# Designing a minibinder against a ferredoxin

The target is a ferredoxin from the FCB group of bacteria, possibly one domain of a larger protein. Ferredoxins are iron–sulfur proteins that carry electrons.

Target sequence: MVVSGLTVQIDRSKCAGFKDCLGIAPGILDLGDDGIVRVIETEGVDREAFLEACSVCPVDVFVVLDEKGRQLIPR

Starting binder, 72 residues: SDDDARVRAALKRIRERFEPRTSPIVAAIRRLRIAGLRDSDRYKAARRRLEKIREPIKRLVEEVLAANERRR

Predicted complex (target, then binder):
Amino acid sequence: MVVSGLTVQIDRSKCAGFKDCLGIAPGILDLGDDGIVRVIETEGVDREAFLEACSVCPVDVFVVLDEKGRQLIPR
Amino acid sequence: SDDDARVRAALKRIRERFEPRTSPIVAAIRRLRIAGLRDSDRYKAARRRLEKIREPIKRLVEEVLAANERRR
Repeated sequence: MVVSGLTVQIDRSKCAGFKDCLGIAPGILDLGDDGIVRVIETEGVDREAFLEACSVCPVDVFVVLDEKGRQLIPR
Repeated sequence: SDDDARVRAALKRIRERFEPRTSPIVAAIRRLRIAGLRDSDRYKAARRRLEKIREPIKRLVEEVLAANERRR
């Protein structure tokens, strides 16, 4: 999926609802009814805040690439 | 599936074990970000503390996932 120009991959099988990510960016990320992280905003997102939020996940649920395909998350 | 439920239950136990230590640090990071202090030494220290706690969490999660793969 794409979030403000970033390619974002979410490994839903790893997410156990740690919530560290949405504690950083609650306007961009949320838990679905199944307790698994989801993106709730994709346009006009503060990219630095989103990357920080993804970076704190203890189970590495997120892979994020920039527009050139460089991996930004995990760092 | 029964494998998925077992994996999620194991991950949930890891979360519950570590959440009391990680949750306050994440809250502090969020407060510092709201205050405009993401370049501060205090912010960097909070991130380092969180990263140290994430290390054992990552290893435990990797073992749960590896054990599940071995059963398949």

The site spans the target's Lys14–Ile24 stretch, a helix bearing Glu48, Glu52 and Val56, and the Cys57–Asp60 loop. The binder faces it with two helices joined by a loop. Every effect on binding described here, like every structure, is computed rather than measured.

Each variant is made from the best design so far, the incumbent, and compared with it. Mutations always refer to the binder.

## Along the target's Glu48–Asp60 stretch

Binder Arg54 hydrogen-bonds to the backbone of target Ser55, Val56 and Cys57, rests against Pro58 and forms a salt bridge with Asp60. What does R54W do?

Result: Predicted binding is greatly reduced. Tryptophan touches target Val56 and hydrogen-bonds to Asp20, apparently a poor exchange for the backbone bonds and salt bridge.

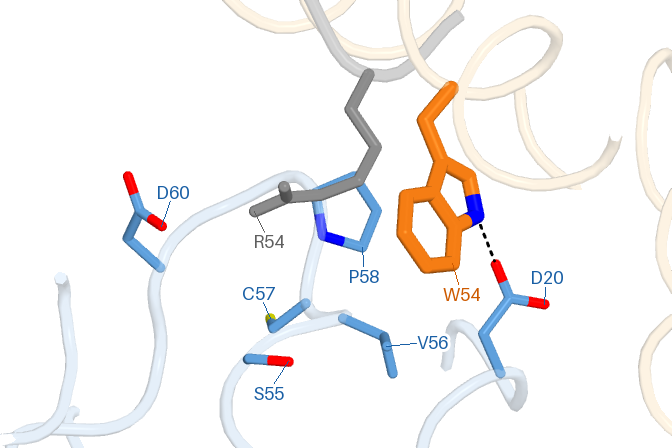
R54W is shown with the old side chain in gray, the new one in orange, and target residues including Asp20, Val56 and Asp60 in blue. Dashes in these pictures mark polar contacts in a single prediction; the text counts only contacts that most of the models share.

Binder Lys58 also meets target Pro58 and Asp60. What happens when it changes together with Arg54, in R54G/K58I?

Result: Predicted binding is greatly reduced. The variant cannot be placed reliably on the target, so its contacts are unknown. Removing both positive charges near target Asp60 is a plausible cause.

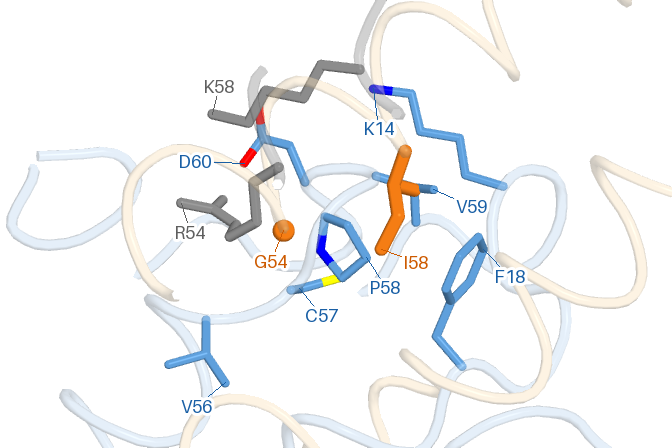
R54G/K58I is laid onto the incumbent's pose, near target Val56, Pro58 and Asp60.

Binder Leu50 lies against target Val56. How does L50A fare?

Result: Predicted binding is reduced. Alanine makes no lasting contact, and binder Arg54 loses its bond to the target's Val56 backbone. Leucine probably both covers the valine and steadies that arginine.

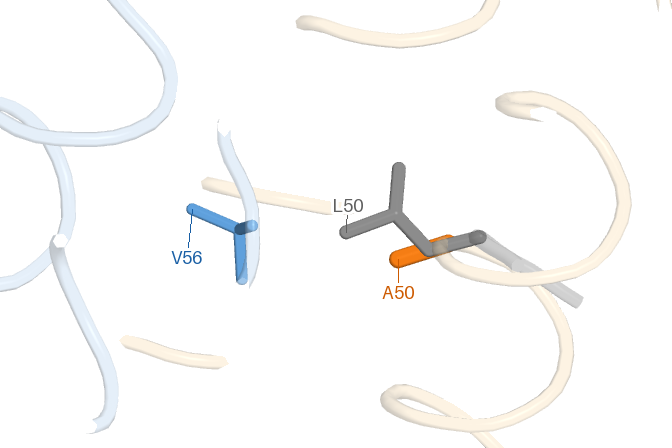
L50A is shown beside target Val56.

Binder Arg33 pairs with target Glu48 and touches Ala49 and Glu52. What follows from R33W?

Result: The mutation reduces predicted binding. Tryptophan touches the same residues without the salt bridge, and binder Arg38 loses its packing against target Glu48. The bulky ring may fit too poorly to offset these losses.

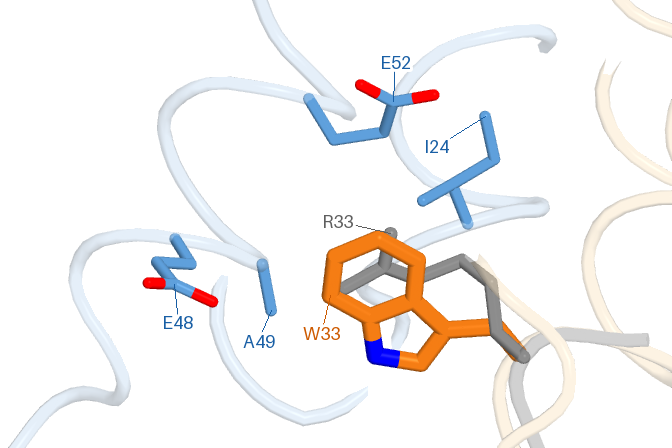
R33W is shown with target Glu48, Ala49 and Glu52.

Binder Lys58 touches target Pro58 and forms a salt bridge with Asp60. What is the effect of K58H?

Result: Predicted binding is essentially unchanged, and the incumbent stays. Histidine hydrogen-bonds to target Asp60, which seems an adequate substitute.

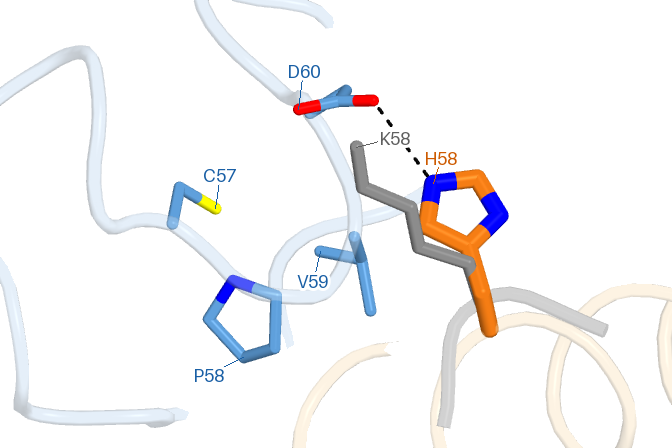
K58H is shown at the target's Cys57–Asp60 loop.

## Around the target's Lys14–Phe18 stretch

Binder Leu11 rests against target Lys14. How does L11V compare?

Result: Predicted binding is sharply reduced. Valine touches target Ala16 and Phe18 instead, while binder Arg33 switches its salt bridge from target Glu48 to Glu52. The shorter, β-branched side chain may shift how the helix sits.

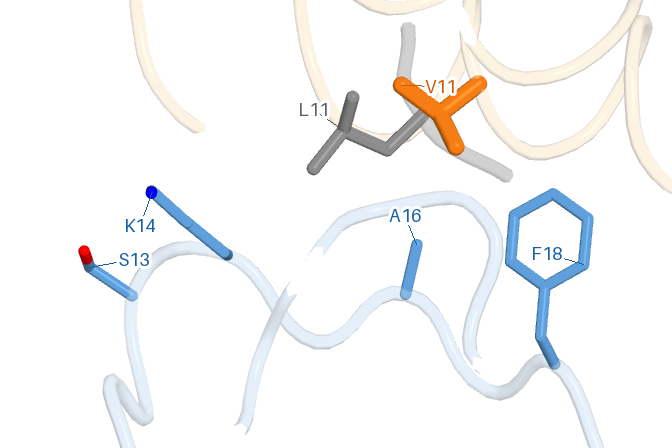
L11V is shown among target Lys14, Ala16 and Phe18.

Binder Ala10, in the first helix, makes no consistent contact with the target. What does A10G do?

Result: Predicted binding is improved, and this variant becomes the incumbent. Glycine makes no consistent contact either, so the contacts do not explain the gain.

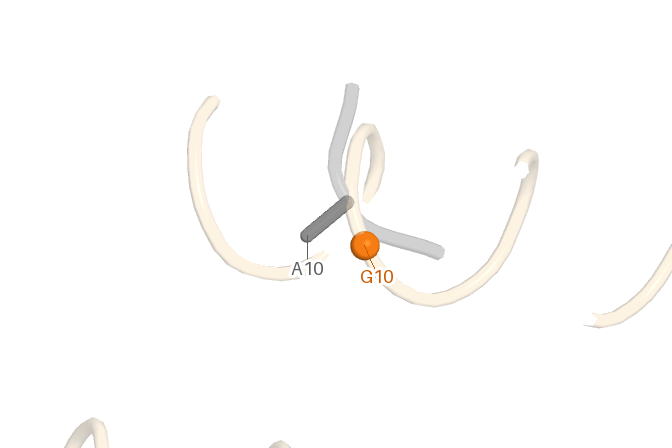
A10G is shown with no target residue near enough to draw.

Binder Arg15 hydrogen-bonds to the backbone of target Ala16 and Gly17 and lies against Phe18. What happens with R15M?

Result: Predicted binding is reduced. Methionine keeps the contact with target Phe18 but loses the backbone bonds, suggesting that arginine's polar tip matters.

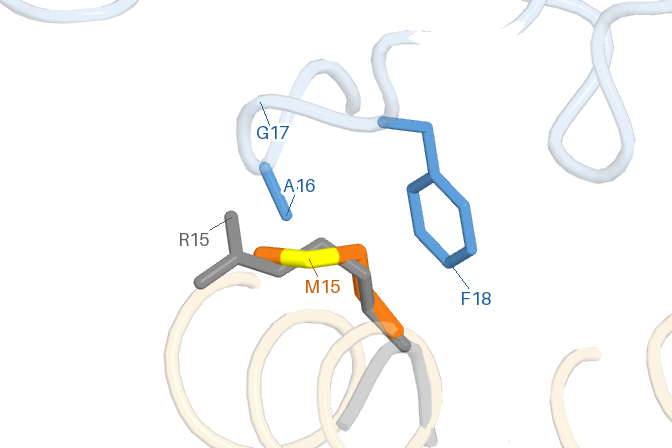
R15M is shown with target Ala16, Gly17 and Phe18.

## Across the binder's helices and connecting loop

In the incumbent, Leu11 touches target Lys14 and Ala16, while binder Arg33 pairs with target Glu48 and touches Ala49. How does L11I/R33W fare?

Result: Predicted binding is greatly reduced. Isoleucine keeps leucine's partners, and tryptophan trades the salt bridge for packing. Binder Val26, Ile29 and Arg30 lose contacts with target Gly23, Ile24 and Pro26, respectively. The first helix may be displaced, though neither mutation can be blamed alone.

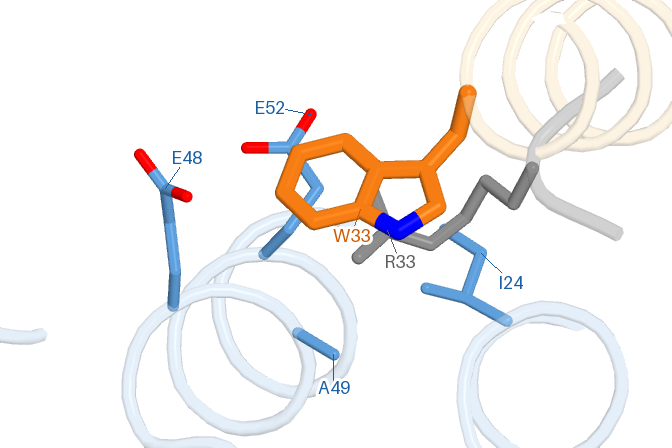
R33W, from L11I/R33W, is shown near target Ile24, Glu48, Ala49 and Glu52.

Arg38, in the binder's loop, forms a salt bridge with target Glu48, and binder Leu65 grazes target Lys14. What does R38K/L65Y do?

Result: The pair reduces predicted binding. Lysine touches target Glu48 without a salt bridge, and tyrosine only skims Ser13 and Lys14. The lost bridge may contribute, but neither mutation is tested alone.

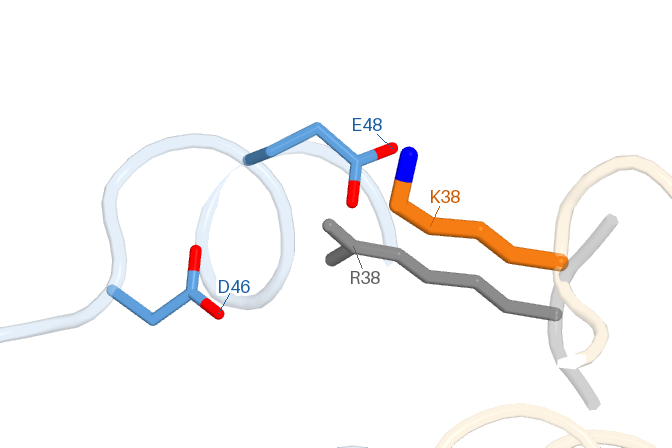
R38K is shown with target Asp46 and Glu48.

Binder Thr22 makes only glancing contact with target Asp20. What follows from T22E?

Result: Predicted binding is reduced. Glutamate brings a negative charge close to target Asp20, so repulsion is the likely reason.

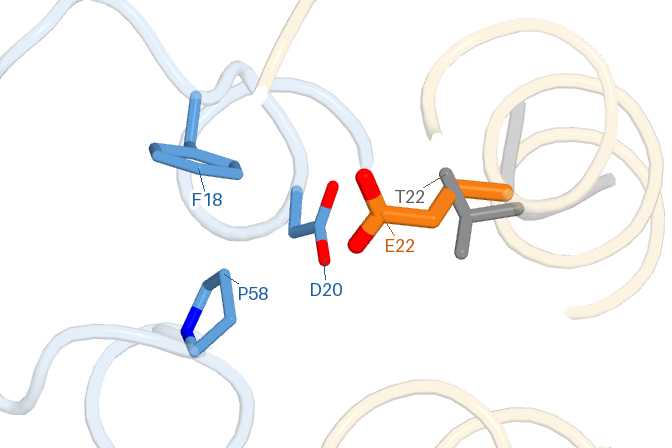
T22E is shown with target Phe18, Asp20 and Pro58.

Binder Arg47 pairs with target Glu52, hydrogen-bonds to Ser55 and sits near Arg75. What if it changes along with the binder's peripheral Leu65, in R47V/L65I?

Result: Predicted binding is greatly reduced. Valine hardly reaches target Glu52, while isoleucine grazes Lys14 as leucine did. Losing arginine's polar contacts is the likelier cause, although the pair does not isolate it.

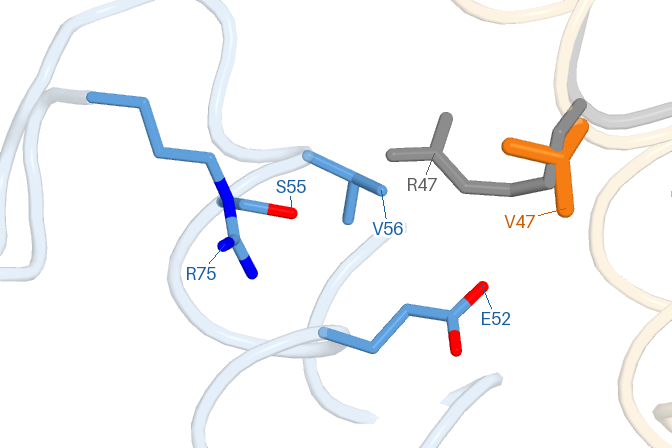
R47V is shown with target Glu52, Ser55, Val56 and Arg75.

Binder Arg33 still pairs with target Glu48 and touches Ala49. How does R33K compare?

Result: This variant's predicted binding is sharply reduced. Lysine pairs with target Glu52 and touches Ile24 instead. Positive charge alone appears insufficient, and contact with target Glu48 and Ala49 may matter more.

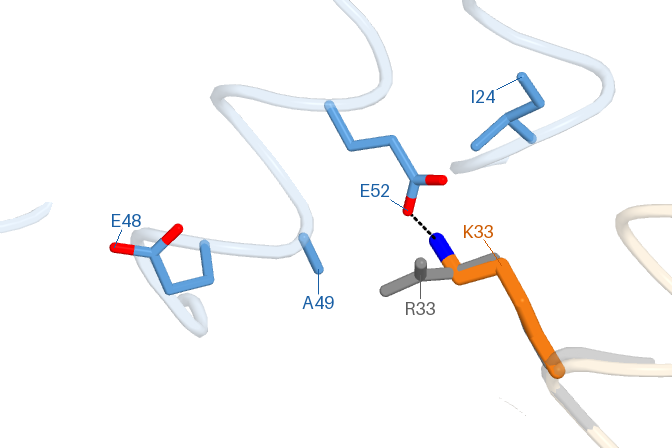
R33K is shown among target Ile24, Glu48, Ala49 and Glu52.

## The target's Cys57–Asp60 loop and neighboring helix

In the incumbent, Arg54 bonds to the backbone of target Ser55, Val56 and Cys57 and leans on Val56, with no bridge to Asp60. What does R54K do?

Result: Predicted binding is improved, and R54K joins A10G in the incumbent. Lysine keeps backbone bonds to target Ser55 and Cys57, touches Pro58 and forms a salt bridge with Asp60. Its compact charged tip may serve backbone and acid together. Elsewhere, binder Arg8 gains contacts with target Cys15 and Ile36.

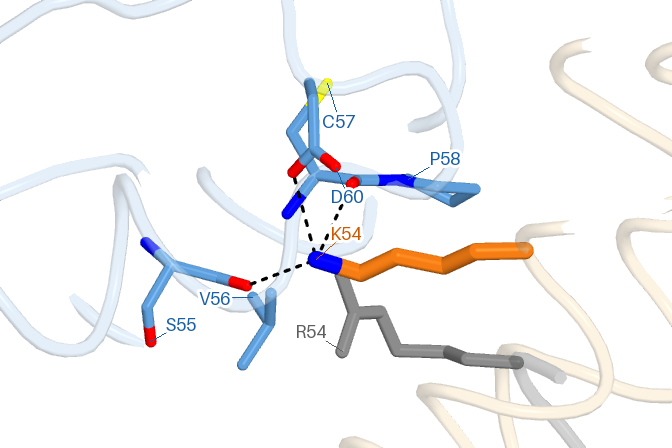
R54K is shown with target Ser55, Cys57, Pro58 and Asp60.

Binder Val61 sits against target Lys14 and Val59, and binder Leu65 now also rests on that lysine. What happens with V61F/L65M?

Result: Predicted binding is greatly reduced. Phenylalanine keeps valine's partners, methionine makes no lasting contact, and binder Phe18 and Thr22 lose their packing against target Phe18 and Pro58. The larger ring may push the binder out of position, but the two mutations' effects cannot be separated.

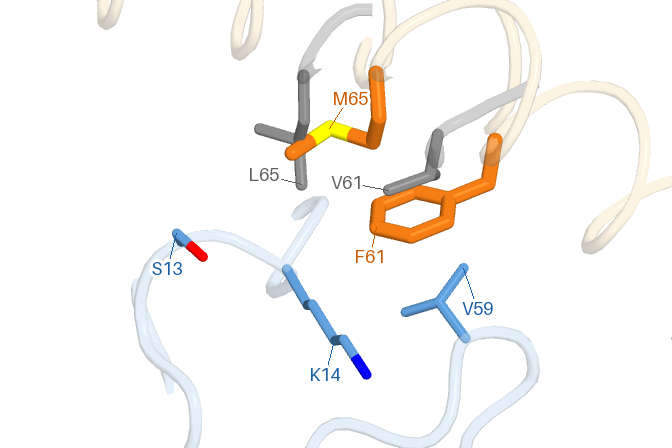
V61F/L65M is shown with target Ser13, Lys14 and Val59.

Binder Asp2 has no regular target partner, while binder Arg33 now pairs with target Asp46 and Glu52 and touches Ala49. How does D2P/R33F fare?

Result: Predicted binding is improved, and both mutations are kept. Phenylalanine lies against target Glu48, Ala49 and Glu52, while proline makes no lasting contact. The ring may fit better than tryptophan, or proline may favor the start of the helix. Neither is isolated, and tryptophan was tried in earlier incumbents.

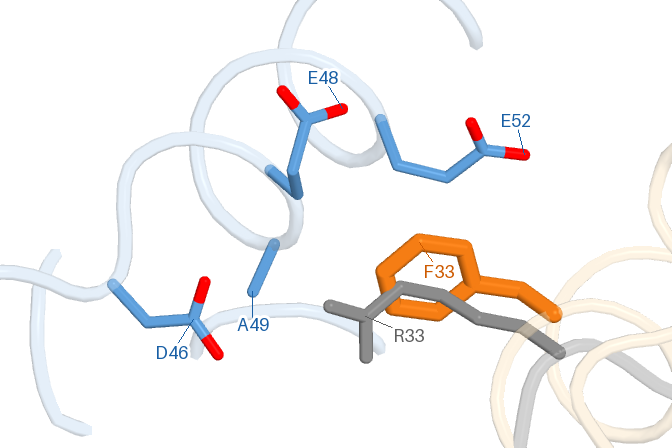
R33F is shown with target Asp46, Glu48, Ala49 and Glu52.

## The whole interface

The best design carries D2P/A10G/R33F/R54K. Its predicted binding is greatly improved over the start, and its interface is modelled with confidence.

Final sequence: SPDDARVRAGLKRIRERFEPRTSPIVAAIRRLFIAGLRDSDRYKAARRRLEKIKEPIKRLVEEVLAANERRR

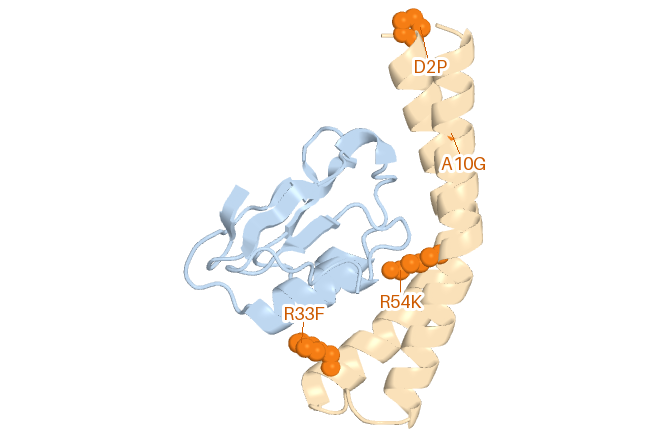
The final complex shows the target in pale blue and the binder in pale orange, with side chains that differ from the start as orange spheres.

The predictions favor positively charged hydrogen-bond donors facing the target's exposed backbone and acids. At binder position 54, lysine does best among the residues tried, reaching both the backbone and target Asp60. Arginine is preferred to methionine at 15 and, on evidence from paired mutations, is probably worth keeping at 38 and 47. Position 58 accepts lysine or histidine as a partner for target Asp60.

For nonpolar contacts, the predictions favor binder Leu11 near target Ala16, binder Leu50 against target Val56 and, less certainly, binder Val61 against target Val59. Position 33 does best with phenylalanine over target Ala49, though this is seen only alongside D2P.

The predictions argue against shortening either of those leucines, placing tryptophan at binder position 33 or 54, or putting an acid beside target Asp20. They also caution against treating arginine and lysine as interchangeable: the swap improves predicted binding at 54 and sharply reduces it at 33.